Designing a Minibinder Against a Bacterial AAA Family ATPase

The target is an AAA family ATPase from Pseudomonadota, or possibly one domain of it. Its site combines helices, a strand and loops, with aromatic and charged side chains lying close together.

Target sequence: MNTAPYRRINVVGAPGSGSTTLGRALSVQLGFGFADADSFYWKLTAPPFKEKYDPEVRLKMLLAELTSSHASIVSGSVCGWGSELEDAFDLVIFLSLPTDLRLQRIEAREISLFGCADPAFMAWSAQYEQGQLPGRSRARHEAWLKSRRCRVLRFEQDQAIEDRVQEIIELISPAV

Starting binder, 86 residues: MKSEEEKLRERVREFLEFLLENPQNAMQYFRMMYFLWKIAESEESSEEARELAKKLFEASPEFEEYLLKNRSDYKEIIEKVREVLE

Structure prediction before any mutation:
Amino acid sequence: MNTAPYRRINVVGAPGSGSTTLGRALSVQLGFGFADADSFYWKLTAPPFKEKYDPEVRLKMLLAELTSSHASIVSGSVCGWGSELEDAFDLVIFLSLPTDLRLQRIEAREISLFGCADPAFMAWSAQYEQGQLPGRSRARHEAWLKSRRCRVLRFEQDQAIEDRVQEIIELISPAV
Amino acid sequence: MKSEEEKLRERVREFLEFLLENPQNAMQYFRMMYFLWKIAESEESSEEARELAKKLFEASPEFEEYLLKNRSDYKEIIEKVREVLE
């Protein structure tokens, strides 16, 4: 399976859009390295989500991870991390869903995993389309996508991961 | 009827199985740690559930270095949490 020139791929989207799941599945199918940007963003503190890694530290670490393989997929937003990283991708895949469906998926997962859905987390998740979140909003992601020099693929429907992976591979493979 | 502590053990075990099938999902791991932290701090949880939640939560932060090294592979952290659970 030949996907040149696409060797560095970013899969990004709103919370609950499935970007990490898609990125991982795609990495397995292509034999690429995989990194989750959120693992470089948050320190594991008490409570969690209280402290972020220093921006220069997380940029250097994710850049090192991205360049440690000949081909890599990064899940999650790198908007604002620094041009060295932001401009390193040959392809960006953007996932979105209608707000109602996205929030239903987040709530169902929270209940399935934890027996409840934390109202504060649900309220935070709901702000993505409204443009209210510092640093993360649909508007900031859209502006960032417009500024990419690489190819951008957009998907706005809920679809089985296996079908989405095959669709992406078909779109990025050279004509047979 | 299962105690609050027993229900917590079962839920964490199910979550570990989820993470082992999806090892590169940092957001869900941090969400579980936040859930444990809230139980550990809750006056409404039983003493046994609070103590278990504290043990499980305390096993995780020392692996910050693992997160930096592995970035999206949480298997080592998951195994540490499993050891506390057992």
């Amino acid at each position: 399976m030949n996907t040149a020139p696409y060797r560095r791929i970013n899969v990004v989207g709103a919370p609950g859009s499935g970007s990490t799941t898609l990125g991982r599945a795609l990495s397995v199918q292509l034999g690429f390295g995989f990194a989750d940007a959120d693992s470089f963003y948050w320190k594991l503190t008490a409570p969690p989500f209280k402290e972020k890694y220093d921006p220069e530290v997380r940029l250097k670490m994710l850049l090192a991870e991205l360049t440690s393989s000949h081909a890599s997929i990064v899940s999650g937003s790198v908007c604002g991390w620094g041009s060295e990283l932001e401009d390193a991708f040959d392809l960006v895949i953007f996932l979105s869903l209608p707000t109602d469906l996205r929030l239903q998926r987040i709530e169902a997962r929270e209940i399935s995993l934890f027996g409840c859905a934390d109202p504060a987390f649900m309220a935070w998740s709901a702000q993505y389309e409204q443009g209210q979140l510092p640093g993360r909003s649909r508007a900031r992601h859209e502006a960032w996508l417009k500024s990419r020099r690489c190819r951008v693929l957009r998907f706005e429907q809920d679809q089985a991961i296996e079908d989405r992976v095959q669709e992406i591979i078909e779109l990025i493979s050279p004509a047979v | 009827m299962k105690s609050e502590e027993e229900k917590l053990r079962e839920r964490v075990r199910e979550f570990l199985e989820f993470l082992l099938e999806n090892p590169q999902n940092a957001m869900q791991y941090f969400r579980m740690m936040y859930f444990l932290w809230k139980i550990a701090e809750s006056e409404e949880s039983s003493e046994e559930a609070r103590e278990l939640a504290k043990k499980l939560f305390e096993a995780s932060p020392e692996f910050e270095e693992y997160l930096l090294k592995n970035r999206s592979d949480y298997k080592e952290i998951i195994e540490k949490v499993r050891e506390v659970l057992e």

Every structure and binding outcome here is computed; nothing is measured.

The binder's second helix runs across the site, flanked by its first helix near target L113 and F114 and its third beside the target loop from W42 to F49. Each step alters the best design so far, called the reference. Replacements and numbered positions always belong to the binder.

Problem. Loop residue R71 touches target F40 and hydrogen-bonds through its backbone to target S39, which binder Y74 grazes. Which way does predicted affinity move with R to Y at position 71 and Y to W at position 74?

Solution. Sharply downward, with no reliable bound arrangement. The binder loop may lack room for bulkier rings, though either replacement could be responsible.

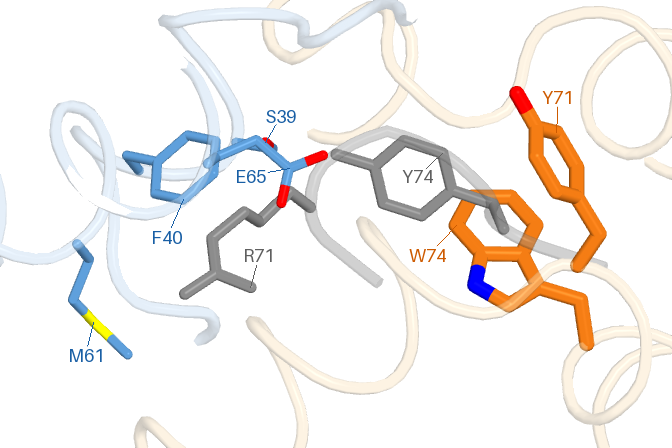
R to Y at position 71 and Y to W at position 74, overlaid on the reference pose, with old side chains gray, new ones orange and target S39, F40, M61 and E65 blue. In every panel, a dashed line is a polar contact in that particular model; the discussion ignores those that don't recur across predictions.

Problem. Binder W37, in the second helix, lies against target A46, P47 and P48. Where should W to H at position 37 rank in predicted binding?

Solution. Far below the reference, and without a convincing placement. Prolines stack well against broad aromatic faces, and the smaller, more polar histidine probably covers them poorly.

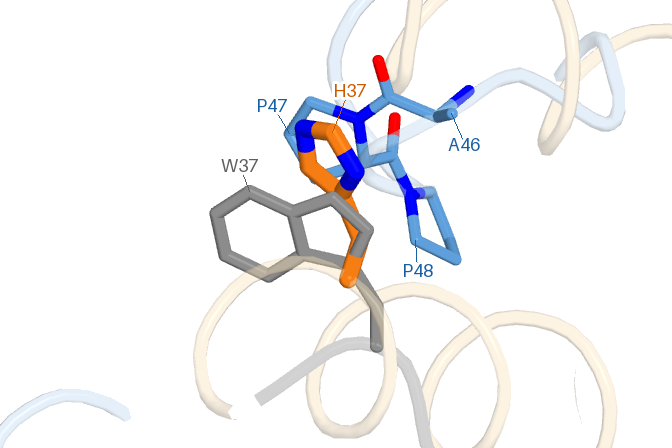
W to H at position 37, overlaid on the reference pose beside target A46, P47 and P48.

Problem. Binder A26 touches target D38 and S39, its backbone bonding to target D36; binder L68 brushes target F40, Y53 and M61. After A to F at position 26 and L to H at position 68, is modelled binding more or less avid?

Solution. Apparently neither, so the reference stays. Binder F26 keeps the packing without the hydrogen bond, and H68 finds no lasting partner. New contacts elsewhere, with target K43 and F34, may compensate.

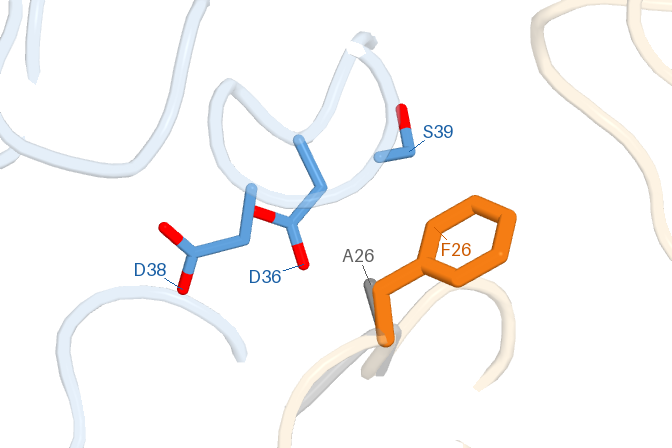
A to F at position 26, with target D36, D38 and S39.

Problem. Binder F30 nestles among target W42, L44 and F49, while P61, in the binder's third helix, skims target L44. Which way does predicted affinity move with F to I at position 30 and P to K at position 61?

Solution. Upward, and both replacements carry forward. Binder I30 keeps the same partners, and K61 rests on target L44 and T45. Isoleucine may fit better, or removing proline may steady the helix.

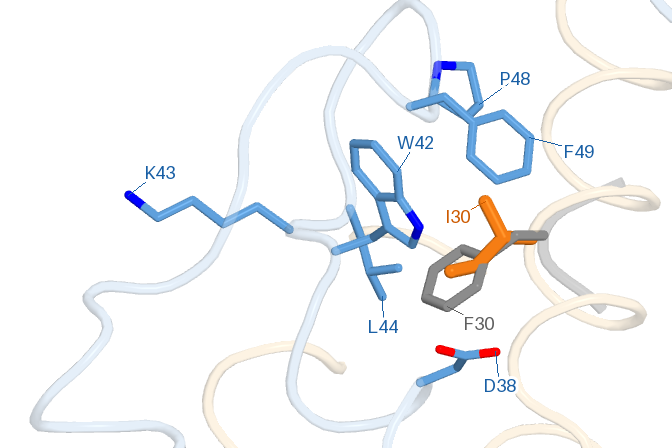
F to I at position 30, with target W42, L44 and F49.

Problem. Binder P23 touches target R24, binder Q28 touches target R109, and binder L67 has no regular partner. How should P to Y at position 23, Q to I at position 28 and L to F at position 67 together rank in predicted binding?

Solution. Level with the reference, which remains. Binder Y23 bonds through its backbone to target R24, I28 only grazes target R109 and L113, and F67 stays unengaged. Small gains and losses may cancel.

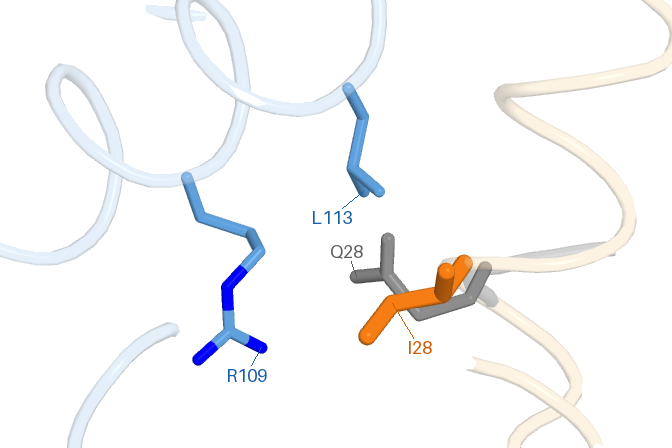
Q to I at position 28, with target R109 and L113.

Problem. Binder M27 and Q28 meet target F49 and R109 respectively, and binder M32 brushes target F114. After M to F at position 27, Q to R at position 28 and M to I at position 32, is modelled binding more or less avid?

Solution. Much less avid, it seems, with no dependable complex. Arginine might repel target R109, or stiffer side chains might fit badly where methionines can bend.

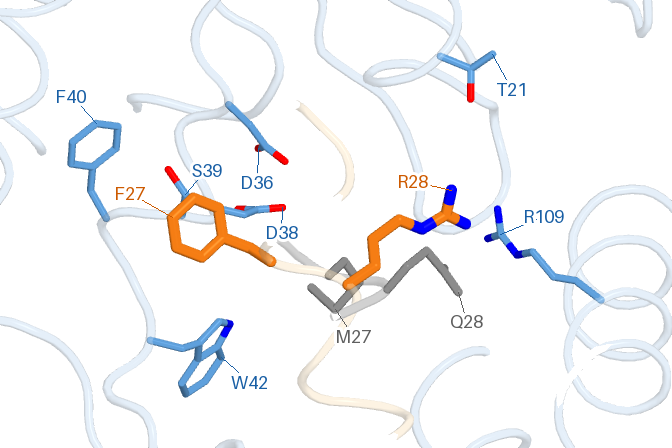
M to F at position 27 and Q to R at position 28, overlaid on the reference pose near target D38, W42 and R109.

Problem. Binder R11 bonds to the backbone of target S112 and, like binder F35, touches target F114; binder K38 forms a salt bridge with target D118. Where does predicted affinity go with R to S at position 11, F to W at position 35 and K to H at position 38?

Solution. Steeply downward, leaving the binder's placement uncertain. Disturbed packing around target F114 is one possible cause; another is that mostly neutral histidine makes a poor salt-bridge partner.

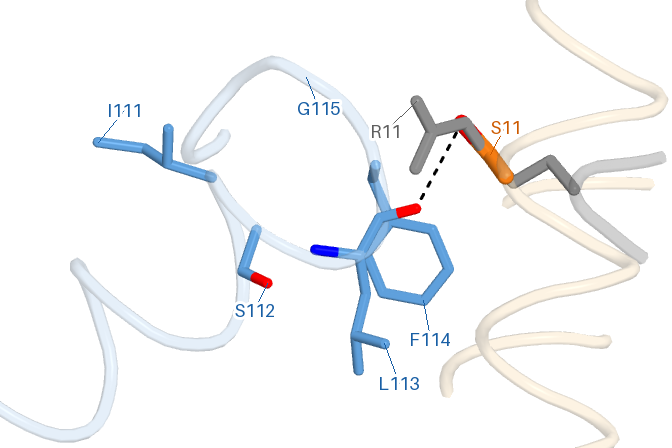
R to S at position 11, with target S112, L113 and F114.

Problem. Binder F35 meets target F114, and binder W37 covers target A46, P47 and P48. How should F to R at position 35 with W to S at position 37 rank in predicted binding?

Solution. Far below the reference. No trustworthy complex emerges, plausibly because two nonpolar patches lose their aromatic partners at once.

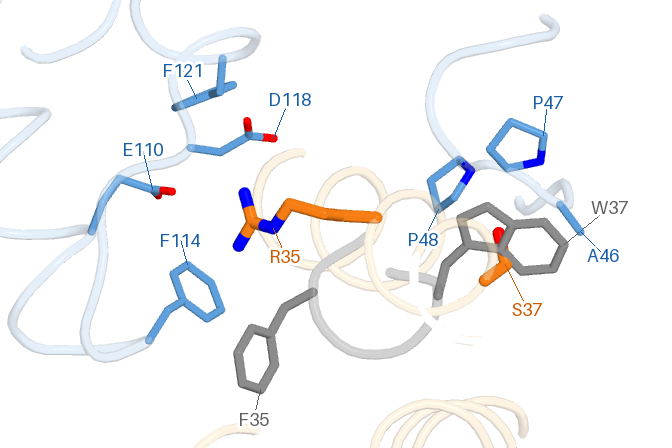
F to R at position 35 and W to S at position 37, overlaid on the reference pose near target P47, P48 and F114.

Problem. Binder I30 contacts target W42, L44 and F49, and binder S60 just reaches target L44. After I to L at position 30 and S to V at position 60, is the design expected to bind more or less avidly?

Solution. More avidly, it seems, and both are kept. Binder L30 retains target W42 and F49, while V60 makes no consistent contact. Among other shifts, binder R31 gains a salt bridge to target D118. The contacts at the replaced positions do not explain the gain.

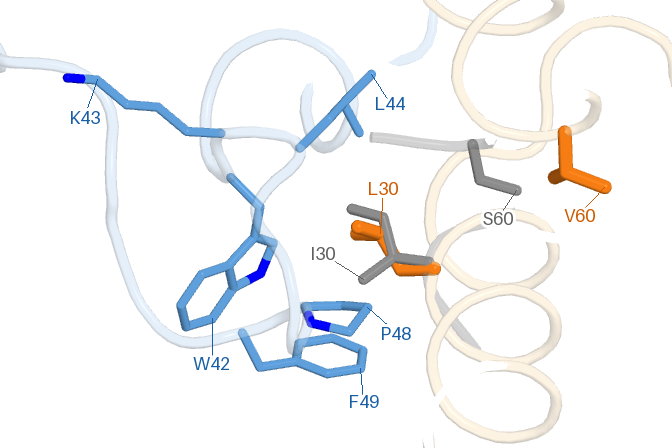
I to L at position 30 and S to V at position 60, with target W42, L44 and F49.

Problem. Binder E14 grazes target S112, binder Q24 touches target F34 and bonds to its backbone, and binder Y34 lies on target P47 and P48. Which way does predicted affinity move with E to K at position 14, Q to G at position 24 and Y to E at position 34?

Solution. Downward. Binder K14 and G24 make only glancing contacts, and E34 sits against target P48 and F49. Losing the glutamine's hydrogen bond, or setting a charge against nonpolar rings, could account for it.

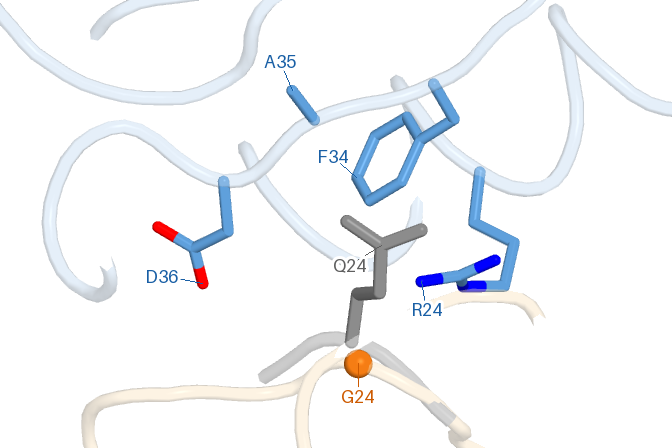
Q to G at position 24, with target R24, F34 and D36.

Problem. Binder R11 touches target F114 and bonds to the backbone of target S112, a residue that binder E14 brushes; binder V60 is unengaged. How should R to I at position 11, E to K at position 14 and V to L at position 60 together rank in predicted binding?

Solution. Above the reference, so all three carry forward. Binder I11 gives up the hydrogen bond but keeps target F114, while K14 and L60 skim target S112 and L44 respectively. Nonpolar packing may suffice at position 11, although no single replacement can take the credit.

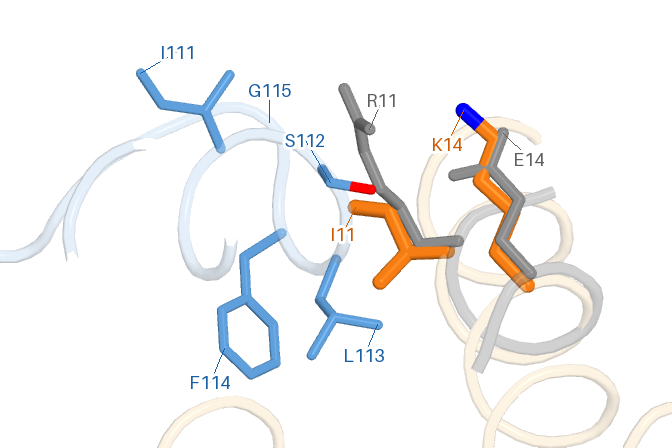
R to I at position 11 and E to K at position 14, with target S112, L113 and F114.

Problem. Binder N25, in a loop, touches target T20, and binder A26 sits against target D36, D38 and S39. After N to H at position 25 and A to I at position 26, is modelled binding more or less avid?

Solution. More avid, it seems, and this becomes the reference. Both keep their partners, including the bond from the backbone at position 26 to target D36, and binder E64 gains hydrogen bonds to target L44 and Y53. The larger side chains may fill the space more fully.

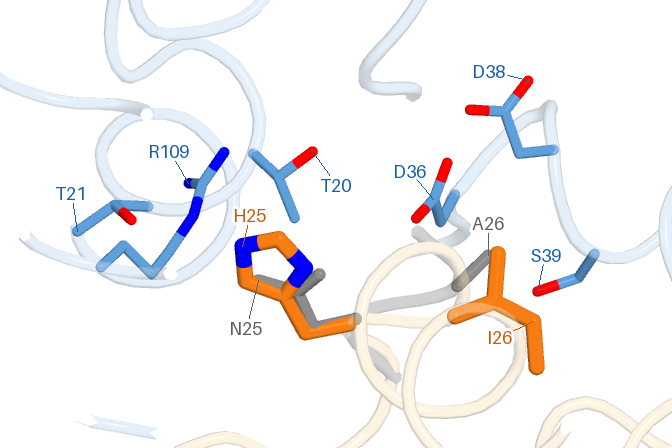
N to H at position 25 and A to I at position 26, with target T20, D36, D38 and S39.

Problem. Binder L30 now touches target W42, L44 and F49. Which way does predicted affinity move with L to I at position 30?

Solution. Upward, and isoleucine is kept. Its partners are unchanged, but binder H25 reaches target T21 and binder K61 bonds to the backbone of target L44. Branching nearer the backbone may seat the helix better. Leucine's earlier success may therefore reflect its companion at position 60, or different surroundings.

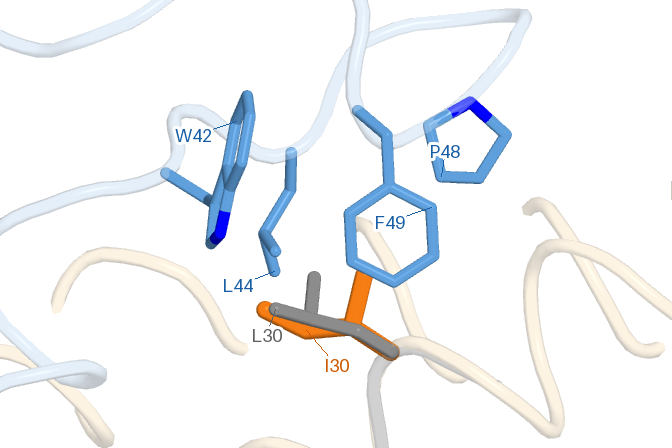
L to I at position 30, with target W42, L44 and F49.

Problem. Binder F35 meets target F114, and binder W37 covers target A46 through P48. Binder N70 touches target A35 and hydrogen-bonds to target E65 and the backbone of target F34. How should F to S at position 35, W to M at position 37 and N to Y at position 70 together rank in predicted binding?

Solution. Far below the reference, with no credible docking. Removing two aromatic faces and a hydrogen-bonding amide probably takes away too much support.

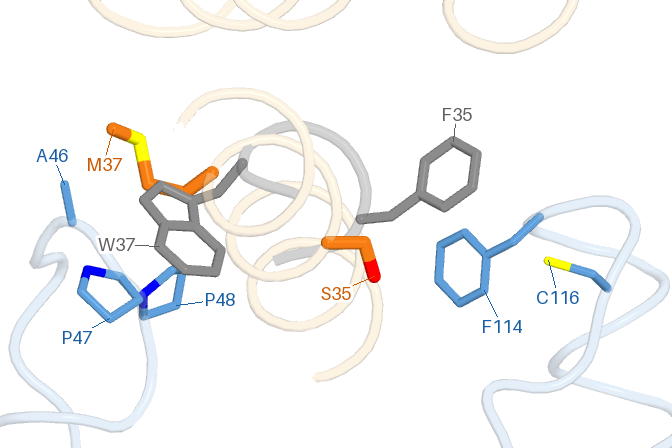
F to S at position 35 and W to M at position 37, overlaid on the reference pose near target P47, P48 and F114.

Problem. Binder I26 rests on target D36, D38 and S39, and binder F35 on target F114. After I to F at position 26 and F to N at position 35, is modelled binding more or less avid?

Solution. Much less avid, it seems. Binder F26 extends to target W42 and L44, but N35 disengages, and binder P23 and Q24 lose hydrogen bonds. Since an earlier variant tolerates phenylalanine at position 26, suspicion leans toward position 35.

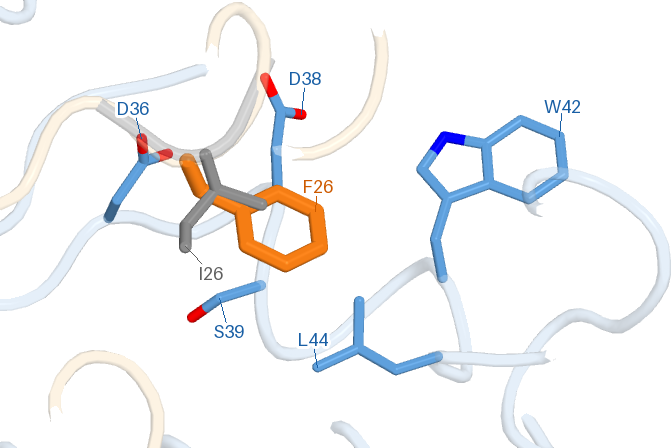
I to F at position 26, with target D36, D38, S39, W42 and L44.

Problem. With binder I26 still on target D36, D38 and S39, and binder F35 on target F114, where does predicted affinity go with I to N at position 26 and F to M at position 35?

Solution. Far downward. Binder N26 bonds to the backbone of target D38 but leaves target D36, while M35 still reaches target F114. Binder P23 and Q24 again lose hydrogen bonds. Asparagine may shift that loop, or methionine may be a poor substitute for a ring.

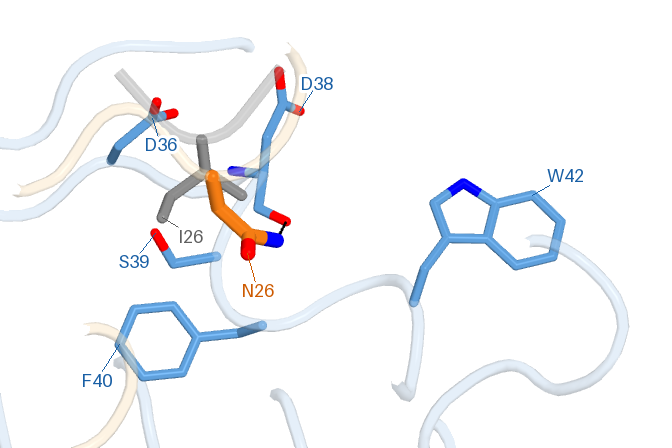
I to N at position 26, with target D36, D38 and S39.

Problem. Binder H25 touches target T20 and T21, and binder E64 hydrogen-bonds to target Y53 and the backbone of target L44. How should H to T at position 25 with E to D at position 64 rank in predicted binding?

Solution. Below the reference. Binder T25 loses regular contact, and D64 keeps the bond to target Y53 but not to target L44. The shorter side chains may lack reach.

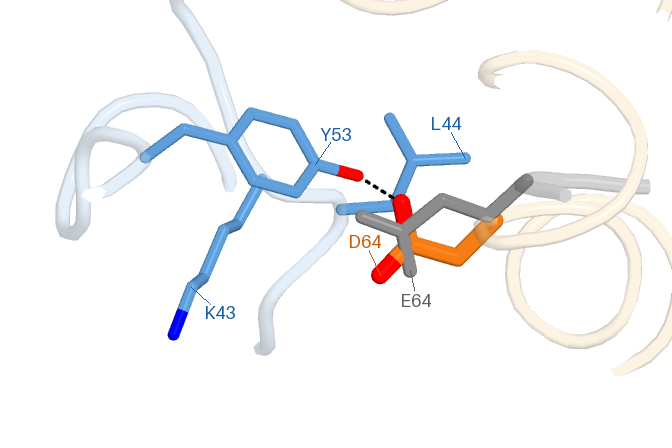
E to D at position 64, with target K43, L44 and Y53.

Problem. Binder Q24 hydrogen-bonds to target R24 and F34, and binder E64 to target L44 and Y53. After Q to Y at position 24 and E to D at position 64, is modelled binding more or less avid?

Solution. Less avid, it seems. Binder Y24 touches the same partners without hydrogen bonds, whereas D64 keeps both of its bonds this time. That points toward the lost glutamine, though a cost from aspartate remains possible.

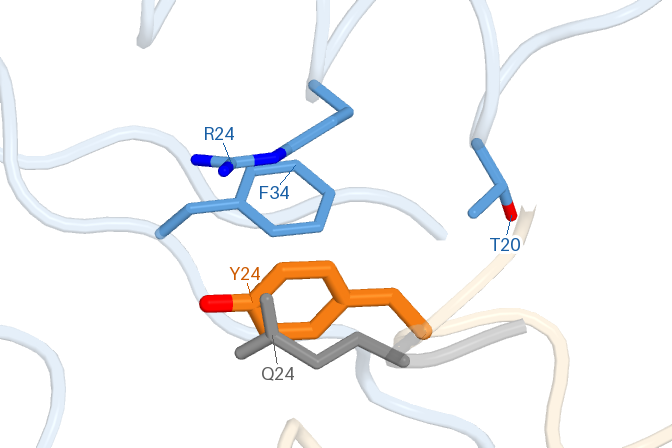
Q to Y at position 24, with target T20, R24 and F34.

The best design overall comes from the lone replacement of L to I at position 30. It differs from the start by carrying I11, K14, H25, I26, I30, L60 and K61, and is predicted to bind far better, with a confidently modelled interface.

Final binder: MKSEEEKLREIVRKFLEFLLENPQHIMQYIRMMYFLWKIAESEESSEEARELAKKLFEALKEFEEYLLKNRSDYKEIIEKVREVLE

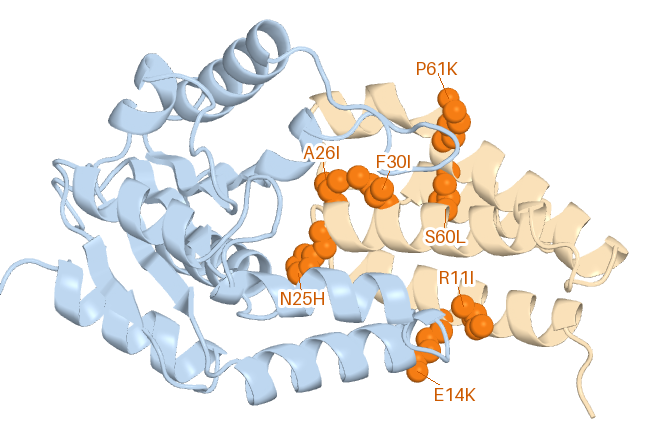
The whole final complex, with the target pale blue, the binder pale orange and side chains that differ from the start as orange spheres.

What does this target want? The predictions favor a largely nonpolar second helix, with tryptophan at position 37 over target P47 and P48, and isoleucine at position 30 among target W42, L44 and F49. Single replacements support both choices. They also favor phenylalanine at position 35 against target F114: every variant lacking it fares far worse, although each carries other changes. Binder R31 and K38 add modelled salt bridges to target E110 and D118.

Around this core, on the less certain evidence of combined replacements, the predictions favor isoleucine at positions 11 and 26, histidine at 25, and hydrogen-bonding side chains that reach the target backbone: glutamine at 24, lysine at 61 and glutamate at 64. They argue against shrinking the aromatic residues at positions 35 and 37, placing a charge at 34, shortening the polar contacts at the rim, or crowding positions 71 and 74 with larger rings.